Researcher: The target is a group 1 truncated hemoglobin from an unclassified alphaproteobacterium, possibly one domain of the full protein. The site is a helical surface, and the binder is a nanobody.

The target sequence is: MPNQGQTLFERIGGEFTINAVVDEFYDRVLNDDRINYFFDNISMDMQIRKLKVFLKLAFEEQKTYPSFEMRKAHAPLVERGLNDTHIDILLEHMTQTLKIHKVPLDVIEETINKIEKYRDDVLNR

The starting nanobody is: QVQLQESGGGLVQAGGSLRLSCAASAAISRFFFVGWYRQAPGKERAAAAAAIGPSIEYAADSVKGRFTISRDNAKNTVYLQMNSLKPEDTAVYYCAASSLRRGSYDYWGQGTQVTVSS

Predicted structure:
Amino acid sequence: MPNQGQTLFERIGGEFTINAVVDEFYDRVLNDDRINYFFDNISMDMQIRKLKVFLKLAFEEQKTYPSFEMRKAHAPLVERGLNDTHIDILLEHMTQTLKIHKVPLDVIEETINKIEKYRDDVLNR
Amino acid sequence: QVQLQESGGGLVQAGGSLRLSCAASAAISRFFFVGWYRQAPGKERAAAAAAIGPSIEYAADSVKGRFTISRDNAKNTVYLQMNSLKPEDTAVYYCAASSLRRGSYDYWGQGTQVTVSS
Repeated sequence: MPNQGQTLFERIGGEFTINAVVDEFYDRVLNDDRINYFFDNISMDMQIRKLKVFLKLAFEEQKTYPSFEMRKAHAPLVERGLNDTHIDILLEHMTQTLKIHKVPLDVIEETINKIEKYRDDVLNR
Repeated sequence: QVQLQESGGGLVQAGGSLRLSCAASAAISRFFFVGWYRQAPGKERAAAAAAIGPSIEYAADSVKGRFTISRDNAKNTVYLQMNSLKPEDTAVYYCAASSLRRGSYDYWGQGTQVTVSS
């Protein structure tokens, strides 16, 4: 059996796949009326770039994004009502996007679990 | 601690069907991932099918079109309907679940044997 000592970044398909996944993810999110209002009047090019950097760091052996920065970035959204339901919606979109890009289930699970570790920081709690 | 209990395994002829059940000791709606993994003799455990969030279904390529996963939240049970079974589907099937909120770790059942004879 080939040994799969690859990082999560490599197993998800590297930078090319991450770029495609992030683009598809935001397309889905911006077309979802349950959550898209959180993205009014902000630069989507900047948000896309930030998520690409975040995923690359999360998947390449770097295990933590600073909690303070995560909380600071999302605190205004929490004041506008960002809550657990919205996080669940975002994770569902990410999962579907990974599935469409043929990412295996074990890699999807690992990816979603890494993102989920930031839920409390995102919700500033 | 959540417990998962599989049932419905057994011996079946190729081309036949089985329905596996996985009873959970807590509400299955709390799990973001609920699914079935299988381990054939001499192989690593691999995902067969999963329900993800309220509406997403995943199936490995080897079982697409043949296996269907479903949830019954009222019974706290997850089902795997396996149709058109092949000898290659012979494996121990494990129910697994993951809650993403508080206390989120993989929960695994004990496994149920499915044997498909030719």

Modeller: Every effect I describe rests on how a structure prediction rates the interface, so structures and outcomes alike are computed, not measured. Numbering is sequential along each chain, with no antibody scheme. Each mutant is compared with the current lead, initially the starting nanobody.

Researcher: Is histidine in place of the binder's Phe33 predicted to be deleterious to binding?

Modeller: Yes, deleterious. Phe33, in CDR1, rests against the target's Glu109 and Ile112, whereas the mutant has no reliable docking position. Histidine is smaller and more polar, so it probably covers the nonpolar Ile112 less well.

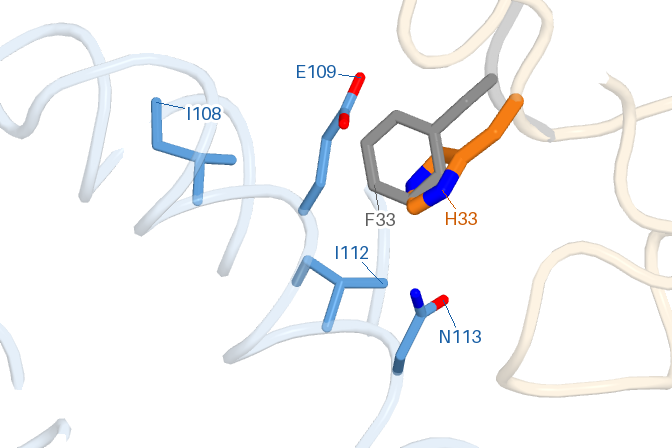
Histidine in place of Phe33 near the target's Glu109 and Ile112, with the old side chain gray, the new one orange and target residues blue. Dashes in these pictures mark polar contacts in a single prediction; a bond that most other predictions lack is treated as absent in the text.

Researcher: Take leucine in place of Phe33, arginine in place of Glu57, valine in place of Leu100 and proline in place of Arg101. Is that expected to enhance or reduce affinity?

Modeller: It is expected to reduce it. Besides Phe33, this alters CDR2's Glu57, whose backbone hydrogen-bonds to the target's Lys99. In CDR3, Leu100 lies against the target's Ile112 and Glu116, and Arg101 forms a salt bridge with its Asp88, which proline cannot do. The mutant's placement is uncertain, and no single substitution can be blamed.

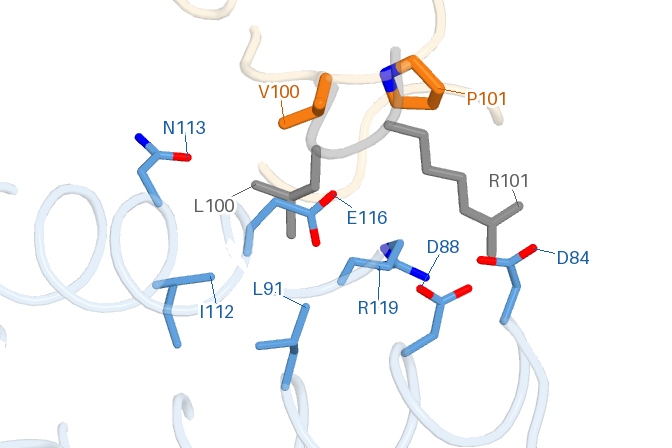
Proline in place of Arg101 and valine in place of Leu100, overlaid on the earlier pose near the target's Asp88, Ile112 and Glu116.

Researcher: Is the mutant with serine in place of Phe32 predicted to bind more strongly?

Modeller: No, it appears to bind more weakly. This CDR1 ring covers the target's Leu91, Glu92 and Ile112, and without it no dependable pose emerges. A small, polar serine would presumably leave that largely nonpolar patch exposed.

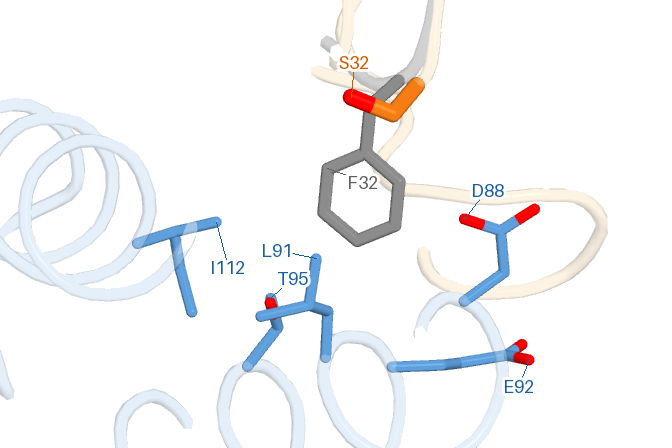
Serine in place of Phe32, overlaid on the earlier pose near the target's Leu91, Glu92 and Ile112.

Researcher: Up, down or flat: how does tyrosine in place of Leu100 affect predicted binding?

Modeller: Down. Leucine fits against the target's Ile112 and Glu116, while the tyrosine mutant cannot be placed with confidence. A long, rigid ring may suit that space poorly. The starting nanobody remains the current lead.

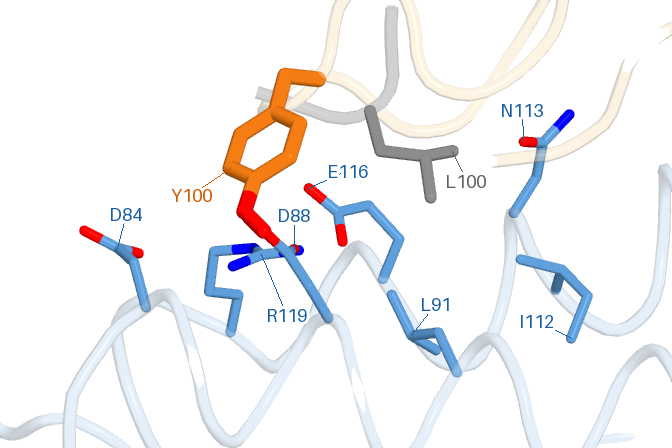
Tyrosine in place of Leu100, near the target's Ile112, Asn113 and Glu116.

Researcher: What happens with leucine in place of Ile52, threonine in place of Glu57, serine in place of Arg102 and leucine in place of Ser104?

Modeller: Predicted binding improves greatly, and this becomes the current lead. In CDR2, Leu52 keeps isoleucine's contact with the target's Thr95 and also reaches its Leu105, while Thr57 retains the backbone bond to Lys99. In CDR3, position 102 has no lasting contact before or after, but Leu104 lies along the target's Glu109, Glu110 and Asn113, which serine did not engage.

The binder gives up Tyr37's hydrogen bond to Glu109, Ala47's contact with Leu105 and Tyr58's bond to the Leu105 backbone. The added packing plausibly outweighs these losses, though the credit belongs to the whole set.

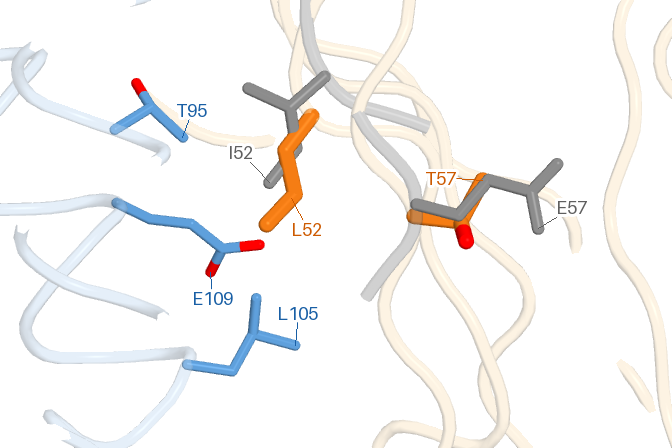
Leucine in place of Ile52 and threonine in place of Glu57, shown with the target's Thr95, Leu105 and Glu109.

Researcher: Would valine in place of Leu52 help or hurt the interaction?

Modeller: It is predicted to hurt badly. Leucine spans the target's Thr95 and Leu105, and with valine the pose becomes unreliable. Valine is also nonpolar but shorter, which suggests that reach matters here.

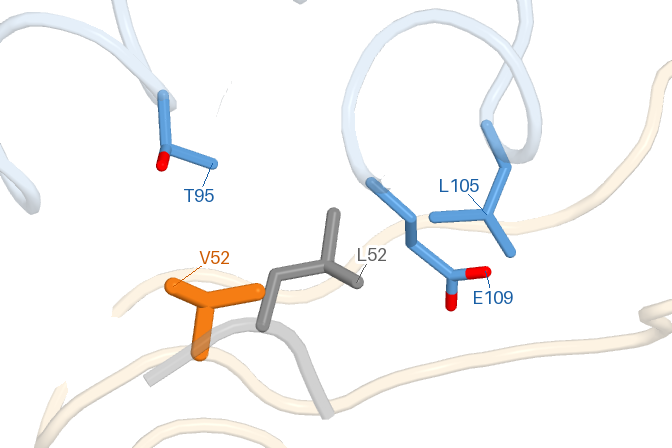
Valine in place of Leu52, near the target's Thr95, Leu105 and Glu109.

Researcher: Is arginine in place of Pro54 deleterious?

Modeller: No, it is predicted to be neutral. This CDR2 proline leans on the target's Glu92, and arginine makes a backbone hydrogen bond to that residue instead. Despite the opposite charges, no salt bridge appears, so one modest contact seems to replace another. The current lead keeps proline.

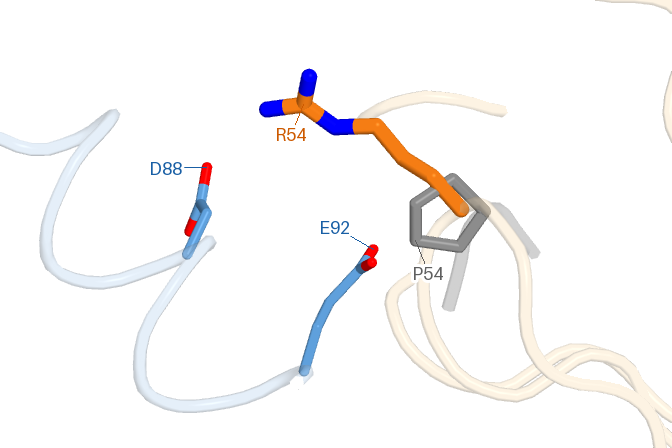
Arginine in place of Pro54, near the target's Asp88 and Glu92.

Researcher: Is glutamine in place of the binder's Tyr105 expected to raise or lower affinity?

Modeller: It is expected to lower it sharply. This CDR3 tyrosine both presses against the target's Glu109 and hydrogen-bonds to it, and the mutant has no trustworthy pose. Glutamine can donate hydrogen bonds too, so the ring's surface and the positioning of its hydroxyl probably count.

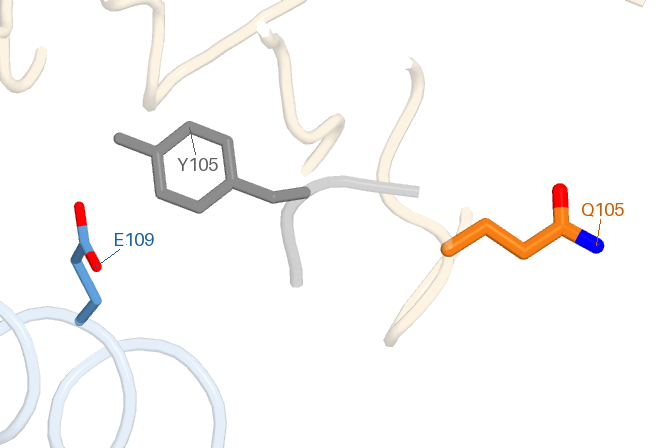
Glutamine in place of Tyr105, overlaid on the earlier pose beside the target's Glu109.

Researcher: Does glycine in place of Ala50 give stronger predicted binding?

Modeller: No, it appears far weaker. Ala50, in CDR2, has no consistent target contact in the current lead, yet the mutant fails to dock convincingly. The contacts don't explain this. Glycine's flexibility might loosen the strand leading to Leu52.

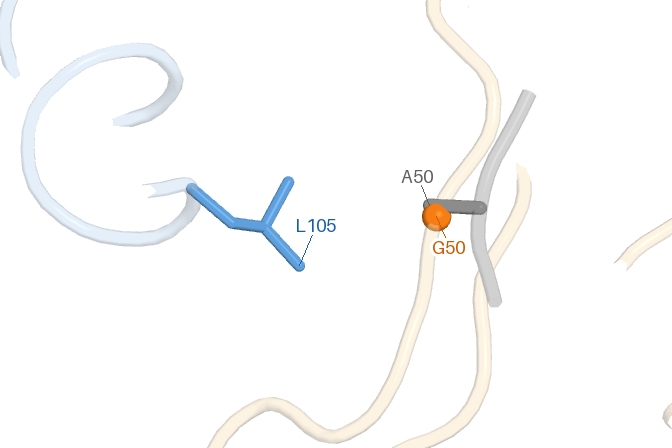
Glycine in place of Ala50, near the target's Leu105.

Researcher: Up, down or flat for tyrosine in place of Phe33, arginine in place of Leu104 and arginine in place of Tyr105?

Modeller: Far down, in the prediction. All three original side chains touch the target's Glu109, with Phe33 also on Ile112 and Leu104 on Glu110 and Asn113. Arginines might seem suited to this acidic area, but no credible pose results. Added charge may be a poor exchange for close packing, though the three effects can't be separated.

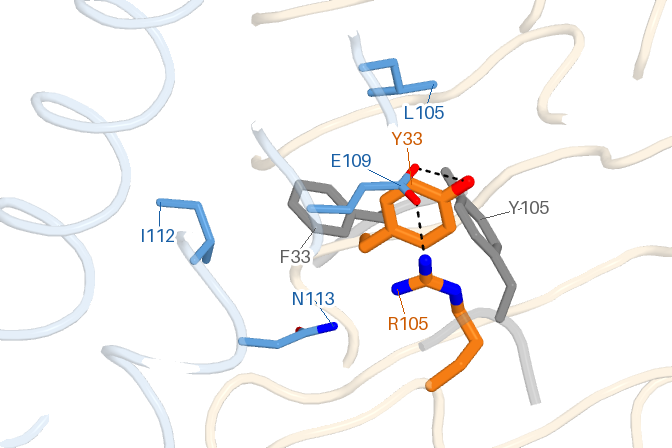
Tyrosine in place of Phe33 and arginine in place of Tyr105, near the target's Glu109, Ile112 and Asn113.

Researcher: What happens if we go with lysine in place of Leu52?

Modeller: Predicted binding gets much weaker. Leucine sits against the target's Thr95 and Leu105, while the lysine mutant finds no convincing position. Lysine has the length but would bring a charge into a largely nonpolar spot. Taken with valine, this suggests a need for both reach and hydrophobicity.

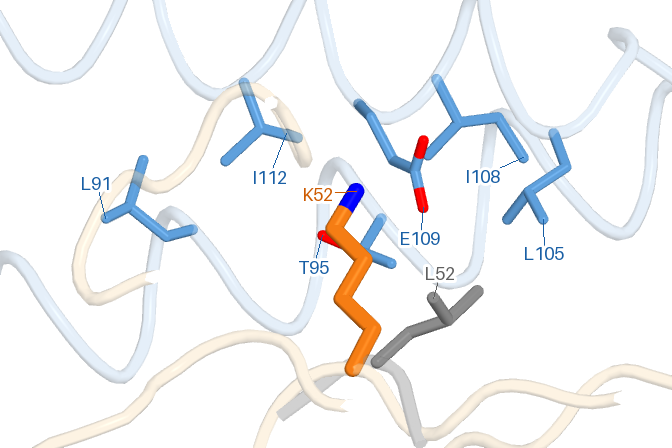
Lysine in place of Leu52, overlaid on the earlier pose near the target's Thr95, Leu105 and Ile108.

Researcher: Would isoleucine in place of Val34 help or hurt?

Modeller: Neither, really, according to the prediction. Neither side chain engages the target from this CDR1 position, so the extra carbon likely changes little at the interface. Valine stays.

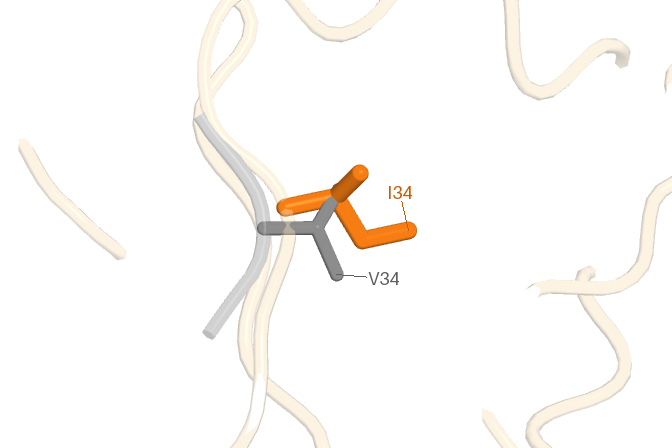
Isoleucine in place of Val34, with no target residue close enough to be drawn.

Researcher: Consider isoleucine in place of Leu52, glutamate in place of Thr57, valine in place of Leu104 and arginine in place of Tyr105. Is that deleterious?

Modeller: Yes, it is predicted to be severely so. Ile52 still touches the target's Thr95 and Leu105, and Glu57 keeps the backbone bond to Lys99. But Val104 and Arg105 lose their predecessors' hold around Glu109, and the binder's Leu100 loses contact with Asn113.

The starting contacts of the binder's Tyr37, Ala47 and Tyr58 return without rescuing it. I infer that the CDR3 grip matters more than they do, although no substitution is isolated here.

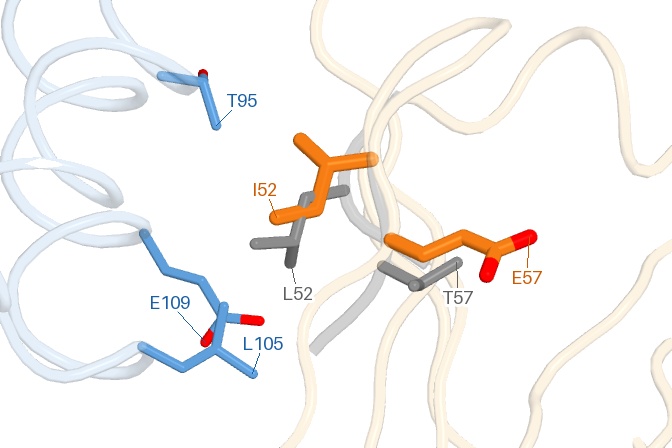
Isoleucine in place of Leu52 and glutamate in place of Thr57, shown with the target's Thr95, Leu105 and Glu109.

Researcher: Is asparagine in place of Ala50 expected to enhance or reduce affinity?

Modeller: It is expected to do neither. Where alanine has no regular contact, asparagine just grazes the target's Leu105 and Glu109, and the binder's Leu100 gains a backbone hydrogen bond to Asn113. The position seems to tolerate a somewhat larger side chain better than having none. Alanine stays.

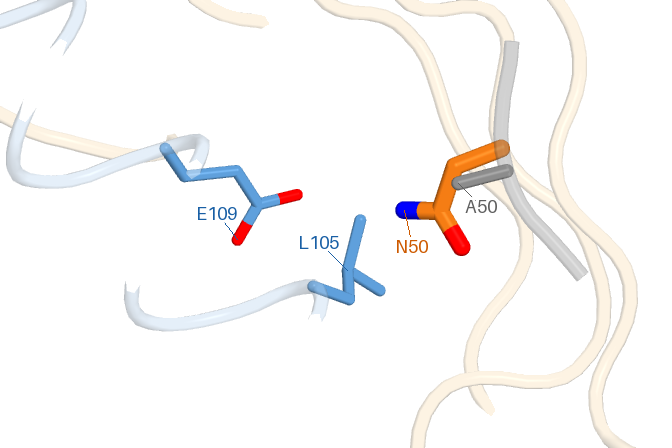
Asparagine in place of Ala50, near the target's Leu105 and Glu109.

Researcher: Is the mutant with tryptophan in place of Phe32, glutamate in place of Ser99 and serine in place of Asp106 predicted to bind more strongly?

Modeller: Yes, it appears stronger, and it becomes the current lead. Phe32 touches the target's Leu91 and Ile112 in the previous lead, whereas Trp32 lies across Asp88, Leu91 and Glu92. The binder's CDR3 positions 99 and 106 have no persistent contact either way, and Leu100 loses its contact with Asn113. The broader ring is a plausible contributor, consistent with the serine result at position 32, but the other substitutions could act through loop shape.

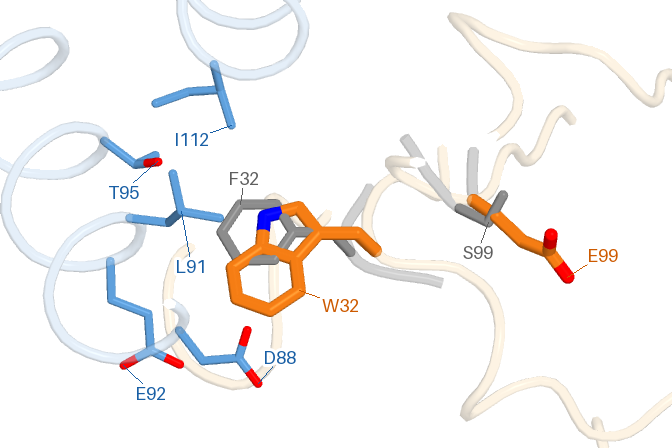
Tryptophan in place of Phe32 and glutamate in place of Ser99, shown with the target's Asp88, Leu91 and Glu92.

Researcher: Up, down or flat for glutamate in place of Gly103?

Modeller: Predicted binding goes up, making this the current lead. Neither residue holds on to the target from this CDR3 position, but the neighbouring Ser102 gains a backbone hydrogen bond to the target's Asn113. Replacing a flexible glycine may settle the loop into a shape that allows that bond.

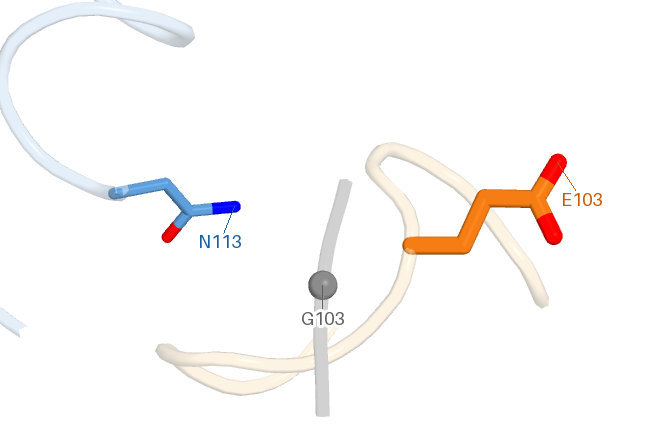
Glutamate in place of Gly103, near the target's Asn113.

Researcher: Which design is best overall?

Modeller: That last mutant, which has a confidently modelled interface and is predicted to bind far better than the start. It carries forward Trp32, Leu52, Thr57, Glu99, Ser102, Glu103, Leu104 and Ser106.

Its sequence is: QVQLQESGGGLVQAGGSLRLSCAASAAISRFWFVGWYRQAPGKERAAAAAALGPSITYAADSVKGRFTISRDNAKNTVYLQMNSLKPEDTAVYYCAASELRSELYSYWGQGTQVTVSS

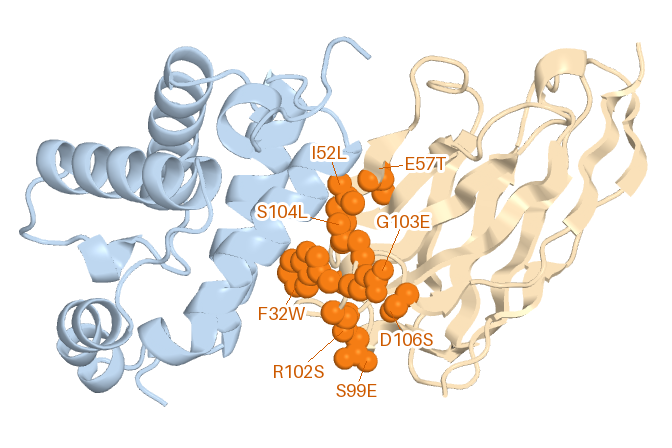
The final complex, with the target pale blue, the binder pale orange and side chains that differ from the start as orange spheres.

Researcher: So what does this target want from a binder?

Modeller: The predictions favor close packing on its helices, supported by well-placed polar contacts. They favor a large aromatic at binder position 32 over the target's Leu91, phenylalanine at 33 against Glu109 and Ile112, and leucine at 52 across Thr95 and Leu105. In CDR3, they favor Leu100 against the target's Glu116, Leu104 along Glu109 and Glu110, and Tyr105 both packing and hydrogen-bonding at Glu109. Support for Trp32 and Leu104 comes only from combined substitutions.

Around these, the binder's Ser55 hydrogen-bonds to Glu92, Thr57 and Ser102 make backbone bonds to Lys99 and Asn113, and Arg101 now forms salt bridges with Glu116 and Asp120. Glutamate is preferred to glycine at binder position 103, while 34 and 54 show some tolerance.

The predictions argue against smaller, polar replacements for the binder's aromatics at 32, 33 and 105, a short or charged residue at 52, tyrosine at 100 and glycine at 50. Although the site is acidic, they give no support for trading packing side chains for arginine.